The target is an HTH araC/xylS-type domain-containing protein from Bacteroidota.

Target sequence: MSVFIILIGYFGLKQKEIFIQYPDSSIEYVTEPKPKYSGVVMKETDAKKYVSKIRSFMSNEKPYLDANLSLPGLAEKLNIPSHHLSRVINEQFNVNFFDFVNQYRVDEVKSRMDNPEFENLTILGIAFDCGFNTKSAFNRVFKKLTGFTPSEYKKQL

Starting minibinder sequence: SMKEELKEIIEEIFDLSYKEAKKKLEKKYGDVSYEVIYALQSGFYFEFDMSDEEWSNILEKLKKNQ

Computed backbone of the complex, before any changes:
């Protein structure tokens, strides 16, 4: 397991908030039996409440515009445990955290491309303002979600 | 190199769900925690660019703590 220890060390040094805010998280989600005391109560009704709270917060507060948004950071803003947030995103939305957030970022980019207020910005300038960190991630996510490159999409507006 | 292997892993899983990424990595590496998968996937979106010298320094520090 030394390769994974090295990977954890690498990401810990480069992405401090991921490892510092998530230091003792064990795999309870997949490799452990469901928590016996709380897992049964945390079923569909609780999950649906979390889904509604998460969607409302994303729409109202737009935390996805922060390029440094992390899963622990979003969970803190929502006042729910990180492992509950990760569970809801994985089970109810069936995506990883980054794709979940980036769906909202893409929608914001699309909205700004069609808005005269932003007509003097480059497409990449808009993408970075919407919370994307890299050109590569933006282009890959945008094409996956819209079927077009960002340039192709803008030309059709 | 280990840097290239890391990039290949990240490219393979960055856009997979947790369950899909876990299945794919288990074939090669055995049981992999959620935190490791989350950290690997983050590497695509934050673009960790590290020189071979920086890699060597990190590896040396980790070996000393072993």
């Amino acid at each position: 397991m030394s390769v994974f220890i090295i990977l954890i060390g690498y990401f810990g040094l480069k992405q401090k908030e991921i490892f510092i805010q998530y230091p003792d998280s064990s795999i309870e989600y997949v490799t452990e039996p469901k928590p016996k005391y709380s897992g049964v109560v945390m079923k569909e009704t609780d999950a649906k409440k979390y889904v509604s709270k998460i969607r409302s917060f994303m729409s109202n507060e737009k935390p996805y515009l922060d390029a440094n948004l992390s899963l622990p950071g979003l969970a803190e803003k929502l006042n729910i445990p990180s492992h509950h947030l990760s569970r809801v995103i994985n089970e109810q939305f069936n995506v990883n955290f980054f794709d979940f957030v980036n769906q909202y970022r893409v929608d914001e980019v699309k909205s700004r491309m069609d808005n005269p207020e932003f007509e003097n910005l480059t497409i990449l300038g808009i993408a970075f303002d919407c919370g994307f960190n890299t050109k590569s991630a933006f282009n890959r996510v945008f094409k996956k979600l819209t079927g077009f490159t960002p340039s192709e999409y803008k030309k059709q507006l | 190199s280990m840097k290239e292997e890391l990039k290949e892993i990240i490219e393979e899983i960055f856009d997979l769900s947790y369950k899909e990424a876990k299945k794919k990595l288990e074939k090669k590496y055995g049981d992999v925690s959620y935190e490791v998968i989350y950290a690997l996937q983050s590497g695509f979106y934050f673009e960790f660019d590290m020189s071979d010298e920086e890699w060597s320094n990190i590896l040396e520090k980790l070996k000393k703590n072993q």

Every structure and every verdict on binding here comes from prediction, not measurement.

The first variant is D31S/A39F. In the starting binder, neither Asp31, in a loop, nor Ala39, in helix 3, keeps up a contact with the target. For this pair, the model expects binding to fall sharply, and it cannot place the binder reliably. A phenyl ring may not fit where a methyl group sat, though the loop swap could also be responsible. The starting design remains the incumbent, the best so far.

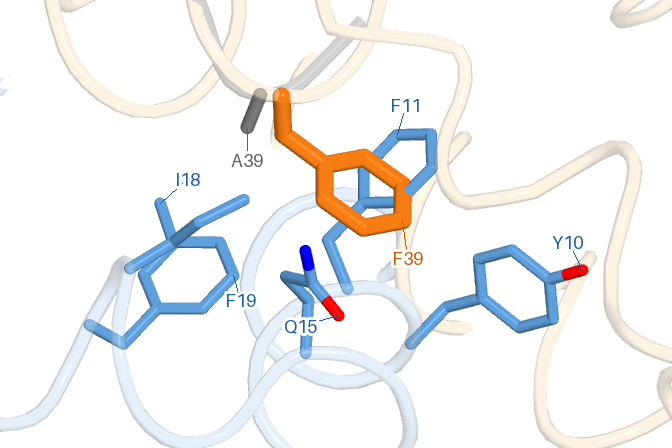
A39F laid onto the earlier pose, with the old side chain gray, the new one orange, and target residues including Phe11 and Ile18 blue. Throughout, dashed lines are the polar contacts of just the one model drawn; only those that persist from model to model count as bonds in the text.

In S17T/S42R, the binder gives up loop residue Ser17, which lies against target Val95, and Ser42 of helix 3, which meets target Phe98. The change is predicted to help binding, and this variant becomes the incumbent. Thr17 touches target Asn94 as well as Val95, while Arg42 stays on Phe98. The binder shifts, so that its Leu6 leaves target Tyr10 and its Tyr34 no longer presses against target Ser86. Threonine's extra methyl and arginine's long chain plausibly cover hydrophobic surface better than serine can, but their effects cannot be separated.

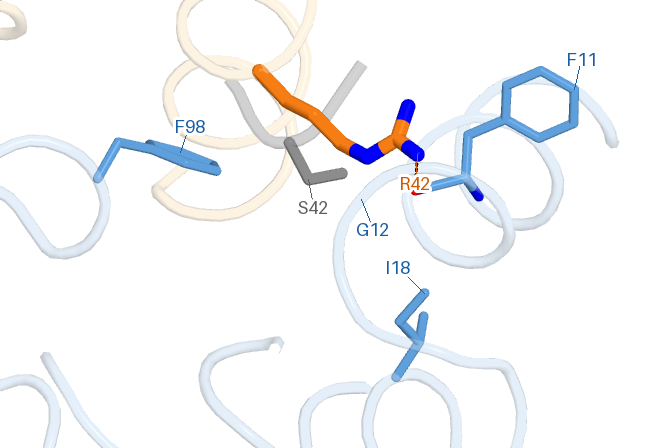
S42R with target Phe11, Gly12, Ile18 and Phe98.

Y34W/Y45L replaces two tyrosines of binder helix 3. Tyr34 hydrogen-bonds to target Ser86, while Tyr45 rests on target Phe98 and hydrogen-bonds to target Asp99. As far as predicted binding goes, the pair is highly detrimental, and no dependable complex emerges. Leucine has neither the ring nor the hydroxyl of Tyr45, which is a likely cost, although tryptophan's bulk may also interfere.

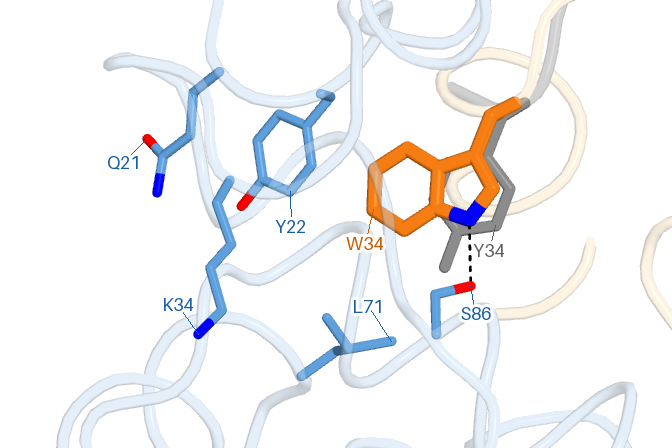
Y34W amid target Gln21, Tyr22, Lys34, Leu71 and Ser86.

E35L is a single swap at binder Glu35, a helix 3 residue with no lasting target contact. The model suggests that it leaves affinity far lower than before, with the binder's placement uncertain. The contacts do not explain this. Perhaps the position needs a charged or polar side chain.

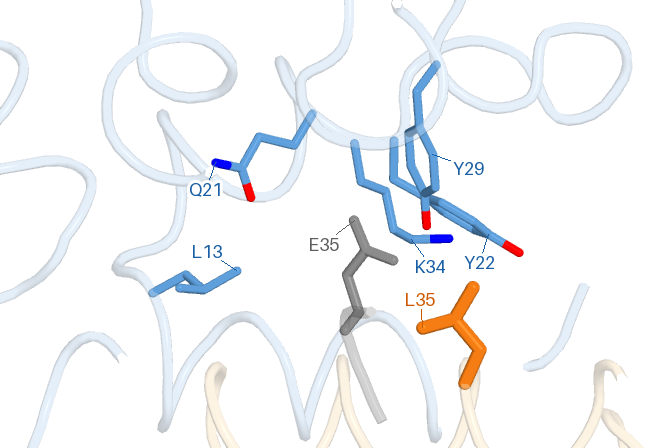
E35L overlaid on the earlier pose, with target Tyr22, Tyr29 and Lys34.

D15E/A39V lengthens binder Asp15, a loop residue that lies against target Lys144 and forms a salt bridge with it, and enlarges binder Ala39, which has no regular partner. Once both swaps are in the sequence, predicted affinity is much lower, and the bound arrangement is unclear. Glutamate keeps the charge but may misplace it. Alternatively, since both variants that enlarge Ala39 fare badly, that position may have little room.

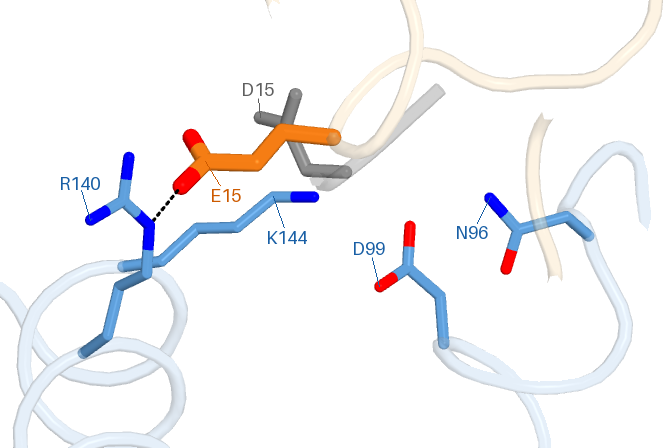
D15E with target Asn96, Asp99, Arg140 and Lys144.

E11D/Y18D alters binder Glu11 in helix 1, salt-bridged to target Arg140, and binder Tyr18 in helix 2, whose backbone hydrogen-bonds to target Asn90. For these swaps, the model expects binding to rise, and both are carried forward. In a shifted pose, Asp11 keeps the salt bridge. Asp18 keeps the backbone bond, nestles against Asn90 and adds hydrogen bonds to target Ser86 and Asn90. A short carboxylate seems well suited to these polar donors, though Asp11 may share the credit.

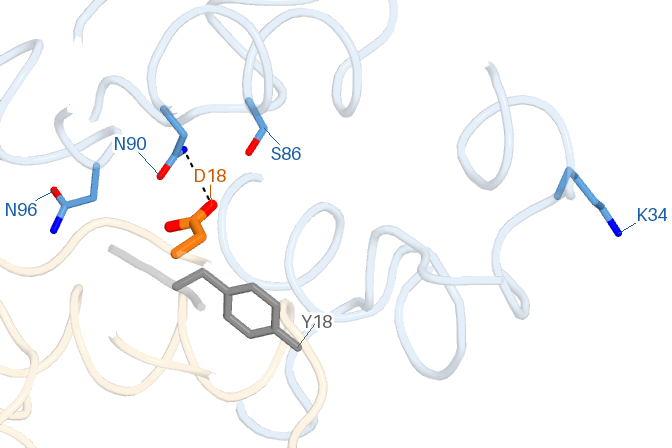
Y18D with target Lys34, Ser86, Asn90 and Asn96.

Next comes Q41L/E54Q. Binder Gln41, in helix 3, sits against target Asn96 and Phe98, and binder Glu54, in helix 4, grazes target Ile8. The change is predicted to hurt binding badly, leaving no trustworthy structure. Leucine may be a poor neighbour for the polar Asn96, or the charge at binder position 54 may matter more than its faint contact implies.

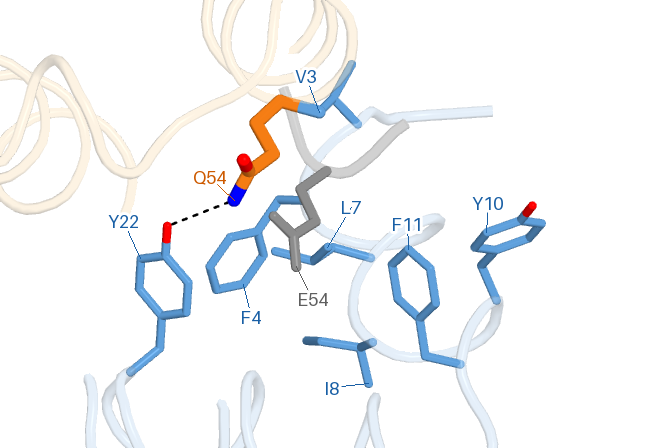
E54Q among target residues including Phe4, Leu7, Ile8 and Phe11.

E35Q/Y38F makes two swaps in binder helix 3. Glu35 only brushes target Ile27, whereas Tyr38 fits against target Leu71, Phe97 and Phe98 and hydrogen-bonds to the Leu71 backbone. For modelled binding, the pair is strongly detrimental, and the binder finds no convincing position. Phenylalanine keeps the ring but lacks the hydroxyl, so the lost hydrogen bond is a natural suspect. However, this variant also removes the charge of Glu35, as E35L does.

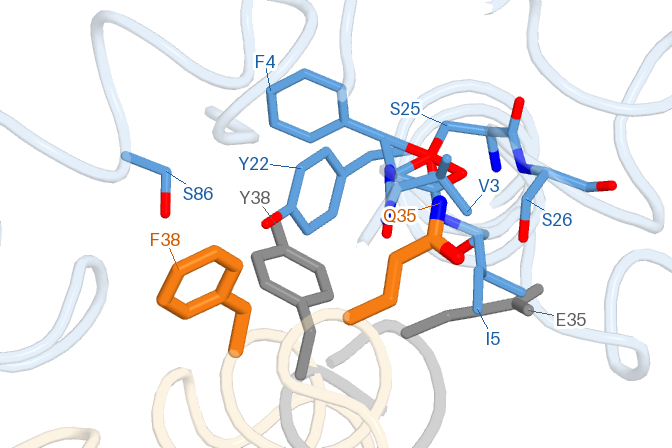
E35Q/Y38F superimposed on the earlier pose, with target Phe4, Tyr22 and Ser86.

Y38R/E53Q replaces the same binder tyrosine, along with Glu53, a helix 4 residue that has no consistent target partner. The model suggests that this leaves affinity far below the incumbent's, and it offers no reliable new contacts. A flexible, charged arginine probably suits the hydrophobic patch of target Leu71, Phe97 and Phe98 poorly, although E53Q is not tested alone.

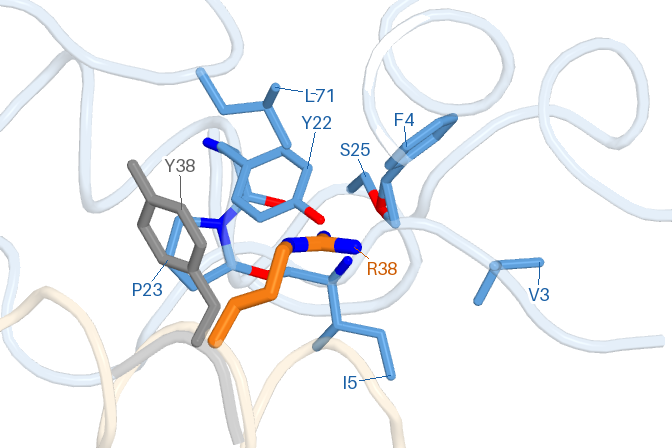
Y38R laid onto the earlier pose, with target Tyr22, Pro23 and Leu71.

Y34P acts near the start of binder helix 3, where Tyr34 by now has no stable contact with the target. Once it is in the sequence, affinity is expected to be higher, making this variant the incumbent. Pro34 has no steady partner either, but the binder moves. Its Glu35 now meets target Tyr29 and its Glu54 meets target Phe19, while its Lys19 loses a salt bridge to target Glu91. The benefit is presumably indirect: proline is often comfortable in the first turn of a helix, and removing a large ring may let the binder settle differently.

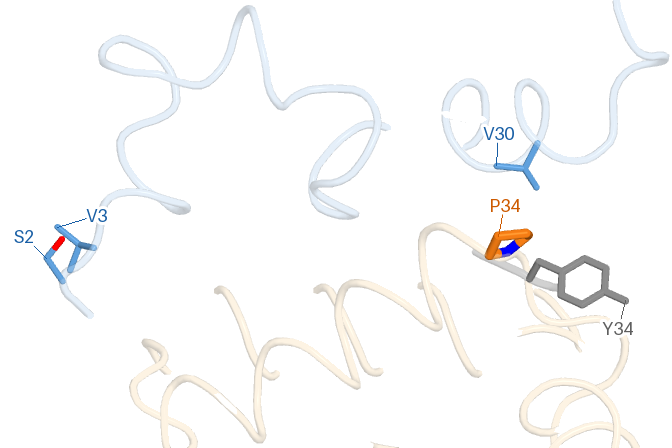
Y34P with target Ser2, Val3 and Val30.

D18Y/P34Y restores two of the binder's original tyrosines. Asp18 touches target Asn90 and bonds to it through both backbone and side chain, while Pro34 makes no regular contact. For this reversal, the model expects binding to fall. Tyr18 retains only the backbone bond. Tyr34 touches and hydrogen-bonds to target Ser86, but the pose shifts and binder Glu35 leaves target Tyr29. The losses apparently outweigh the new bond, so the incumbent stands.

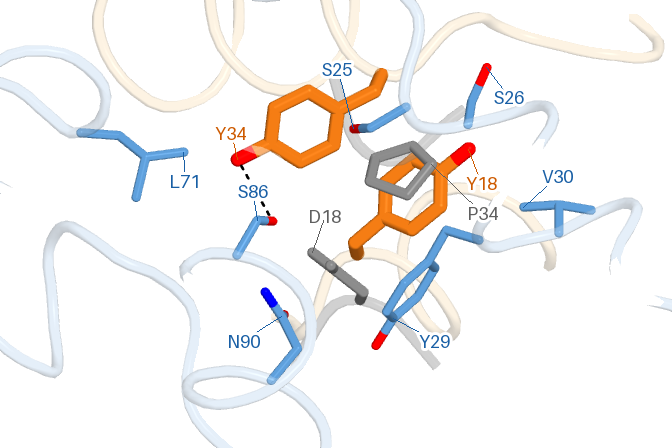
D18Y/P34Y with target residues including Tyr29, Ser86 and Asn90.

L16F/Y38F changes binder Leu16, a loop residue whose backbone bonds to target Asn96, and binder Tyr38, still bonded to target Leu71 in the hydrophobic patch. The change hurts predicted binding severely, and the complex cannot be modelled with confidence. Y38F has now fared badly alongside two different swaps, which strengthens the case for the hydroxyl without ruling out crowding by Phe16.

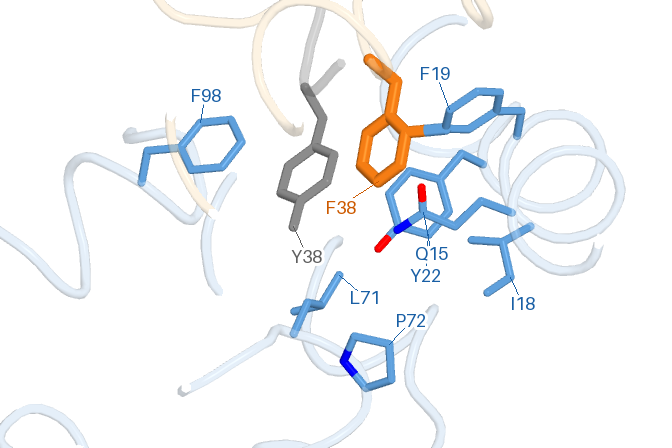
Y38F with target residues including Leu71, Pro72 and Phe98.

R42K/F46A trims two residues of binder helix 3: Arg42, lying on target Phe98, and Phe46, lying on target Asn133. As far as binding the target goes, the pair is predicted to be detrimental. Lys42 still reaches Phe98, but Ala46 loses its contact. As the binder shifts, its Glu47 gains a hydrogen bond to target Thr134, while its Glu35 and Glu54 part from target Tyr29 and Phe19. The missing ring is the more visible explanation, but lysine may also be an imperfect substitute for arginine.

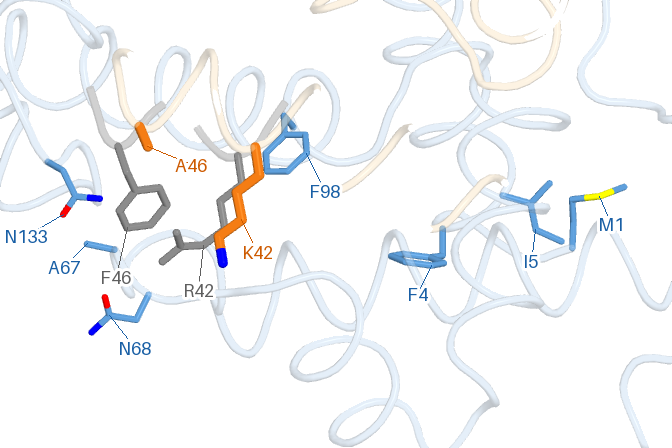
R42K/F46A with target residues including Phe98 and Asn133.

V36W concerns binder Val36, which sits in helix 3 without a persistent target contact. The model suggests that this swap leaves affinity much lower than before, with no well-defined docking. No lost contact accounts for the result. The large indole may disturb the binder's own packing or obstruct its approach.

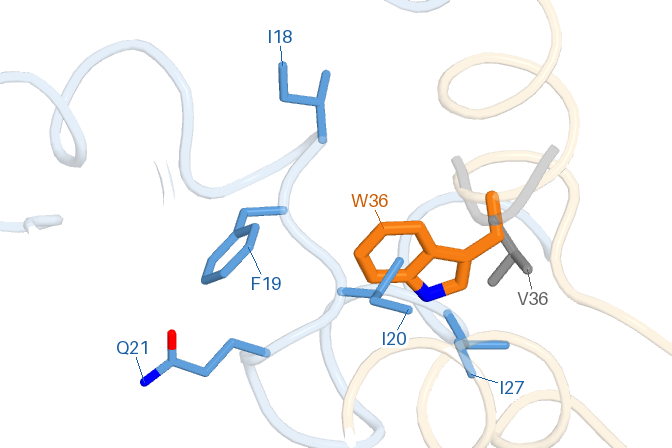
V36W overlaid on the earlier pose, with target Ile18, Phe19, Ile20, Gln21 and Ile27.

T17S/R42S returns binder Thr17, which touches target Val95, and binder Arg42, which touches target Phe98, to serine. Once the serines are back, computed affinity is far lower, and the binder's position becomes doubtful. This agrees with the earlier gain from the opposite swaps and suggests that at least one of the larger side chains supplies useful packing.

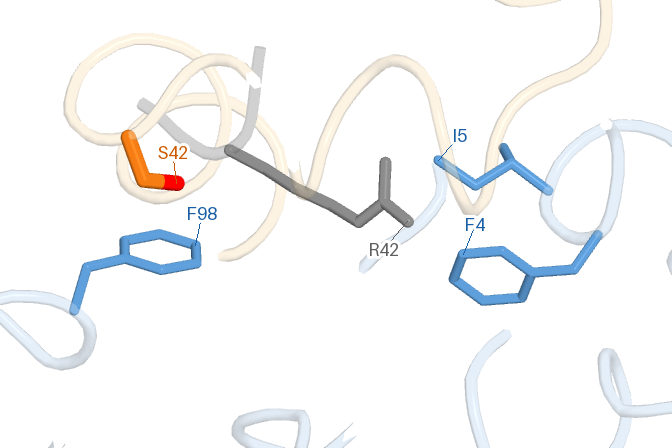
R42S superimposed on the earlier pose, with target Phe4, Ile5 and Phe98.

Q41I/E54Y revisits binder Gln41, against target Asn96 and Phe98, and binder Glu54, now against target Phe19. For this combination, the model expects binding to fall steeply and gives no credible arrangement. Like leucine, isoleucine removes an amide beside target Asn96, which may be the problem. Both variants also remove Glu54, however, so the two positions remain entangled.

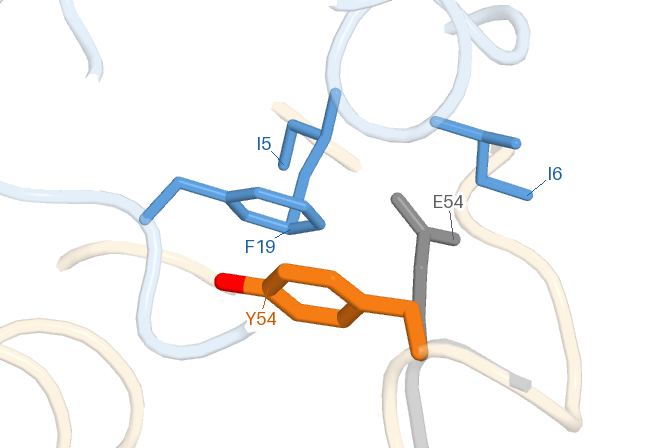
E54Y laid onto the earlier pose, with target Ile5, Ile6 and Phe19.

E54L/N65I makes binder helix 4 more hydrophobic, replacing Glu54, beside target Phe19, and Asn65, which has no regular target contact. The change is predicted to hurt binding greatly, and the geometry is too uncertain to read. Leucine might seem a natural partner for phenylalanine, but the glutamate may contribute through its charge or by keeping this surface polar. N65I could also do harm.

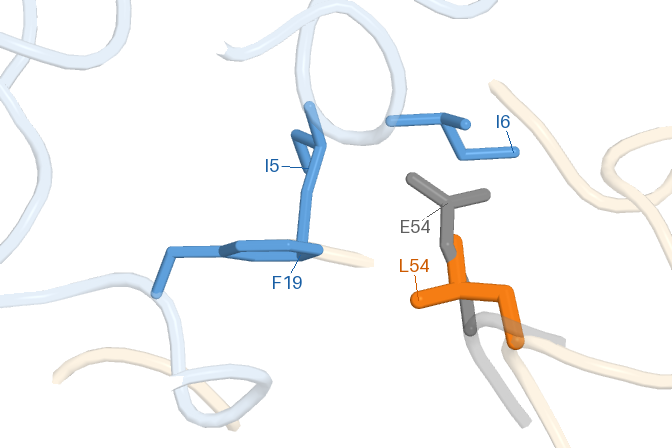
E54L overlaid on the earlier pose, with target Ile5, Ile6 and Phe19.

D49A/E54L removes two binder carboxylates: Asp49, a loop residue without a lasting target partner, and again Glu54 at target Phe19. For predicted binding, the pair is heavily detrimental, with no secure placement. Every variant that replaces Glu54 fares badly, which points toward a role for glutamate there, although each carries a second swap.

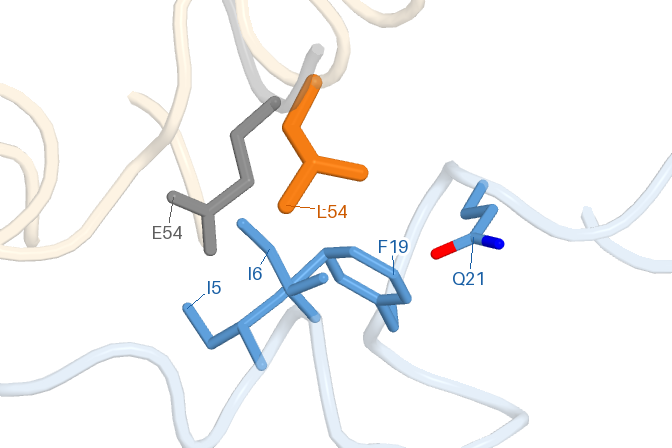
E54L superimposed on the earlier pose, with target Ile5, Ile6, Phe19 and Gln21.

The best design overall is the incumbent carrying E11D/S17T/Y18D/Y34P/S42R. It is predicted to bind far better than the starting design, through a confidently modelled interface.

Final sequence: SMKEELKEIIDEIFDLTDKEAKKKLEKKYGDVSPEVIYALQRGFYFEFDMSDEEWSNILEKLKKNQ

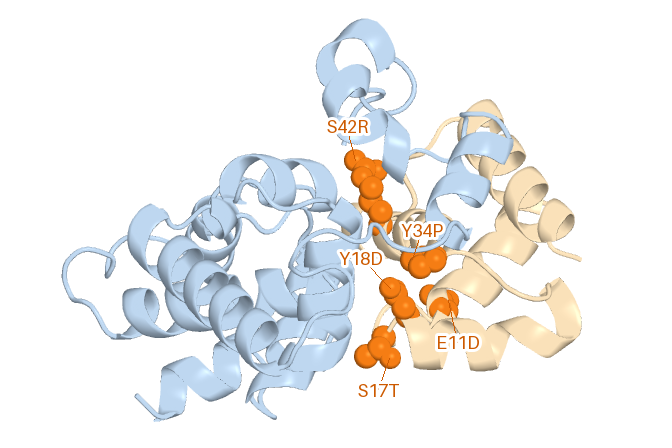
The whole final complex, with the target pale blue, the binder pale orange and the side chains that differ from the start as orange spheres.

Against this target, the predictions favor a binder whose helix 3 gathers Tyr38, Gln41, Arg42 and Tyr45 around target Phe98. Each combines packing surface with a polar tip, and the hydroxyls of Tyr38 and Tyr45 bond to the target's Leu71 backbone and Asp99, respectively. The binder's aromatic Phe44 and Phe46 extend this face to target Arg140 and Asn133, and its Glu47 meets target Thr134.

Binder residues 14 to 18 form a second strip of contacts. The backbones of Phe14 and Leu16 bond to target Asn96, and the favored side chains are aspartate at 15 for target Lys144, threonine at 17 for target Val95, and aspartate at 18 for target Asn90. Elsewhere on the binder, the predictions prefer proline at 34 and glutamates at 35 and 54, which lie against target Tyr29 and Phe19.

Single swaps argue directly against leucine at binder position 35 and tryptophan at 36. Paired swaps argue more tentatively against enlarging Ala39, shrinking Phe46, replacing Tyr38 or Tyr45, making Gln41 hydrophobic and neutralizing Glu54. Even beside the target's hydrophobic residues, the predictions favor keeping the binder's polar groups.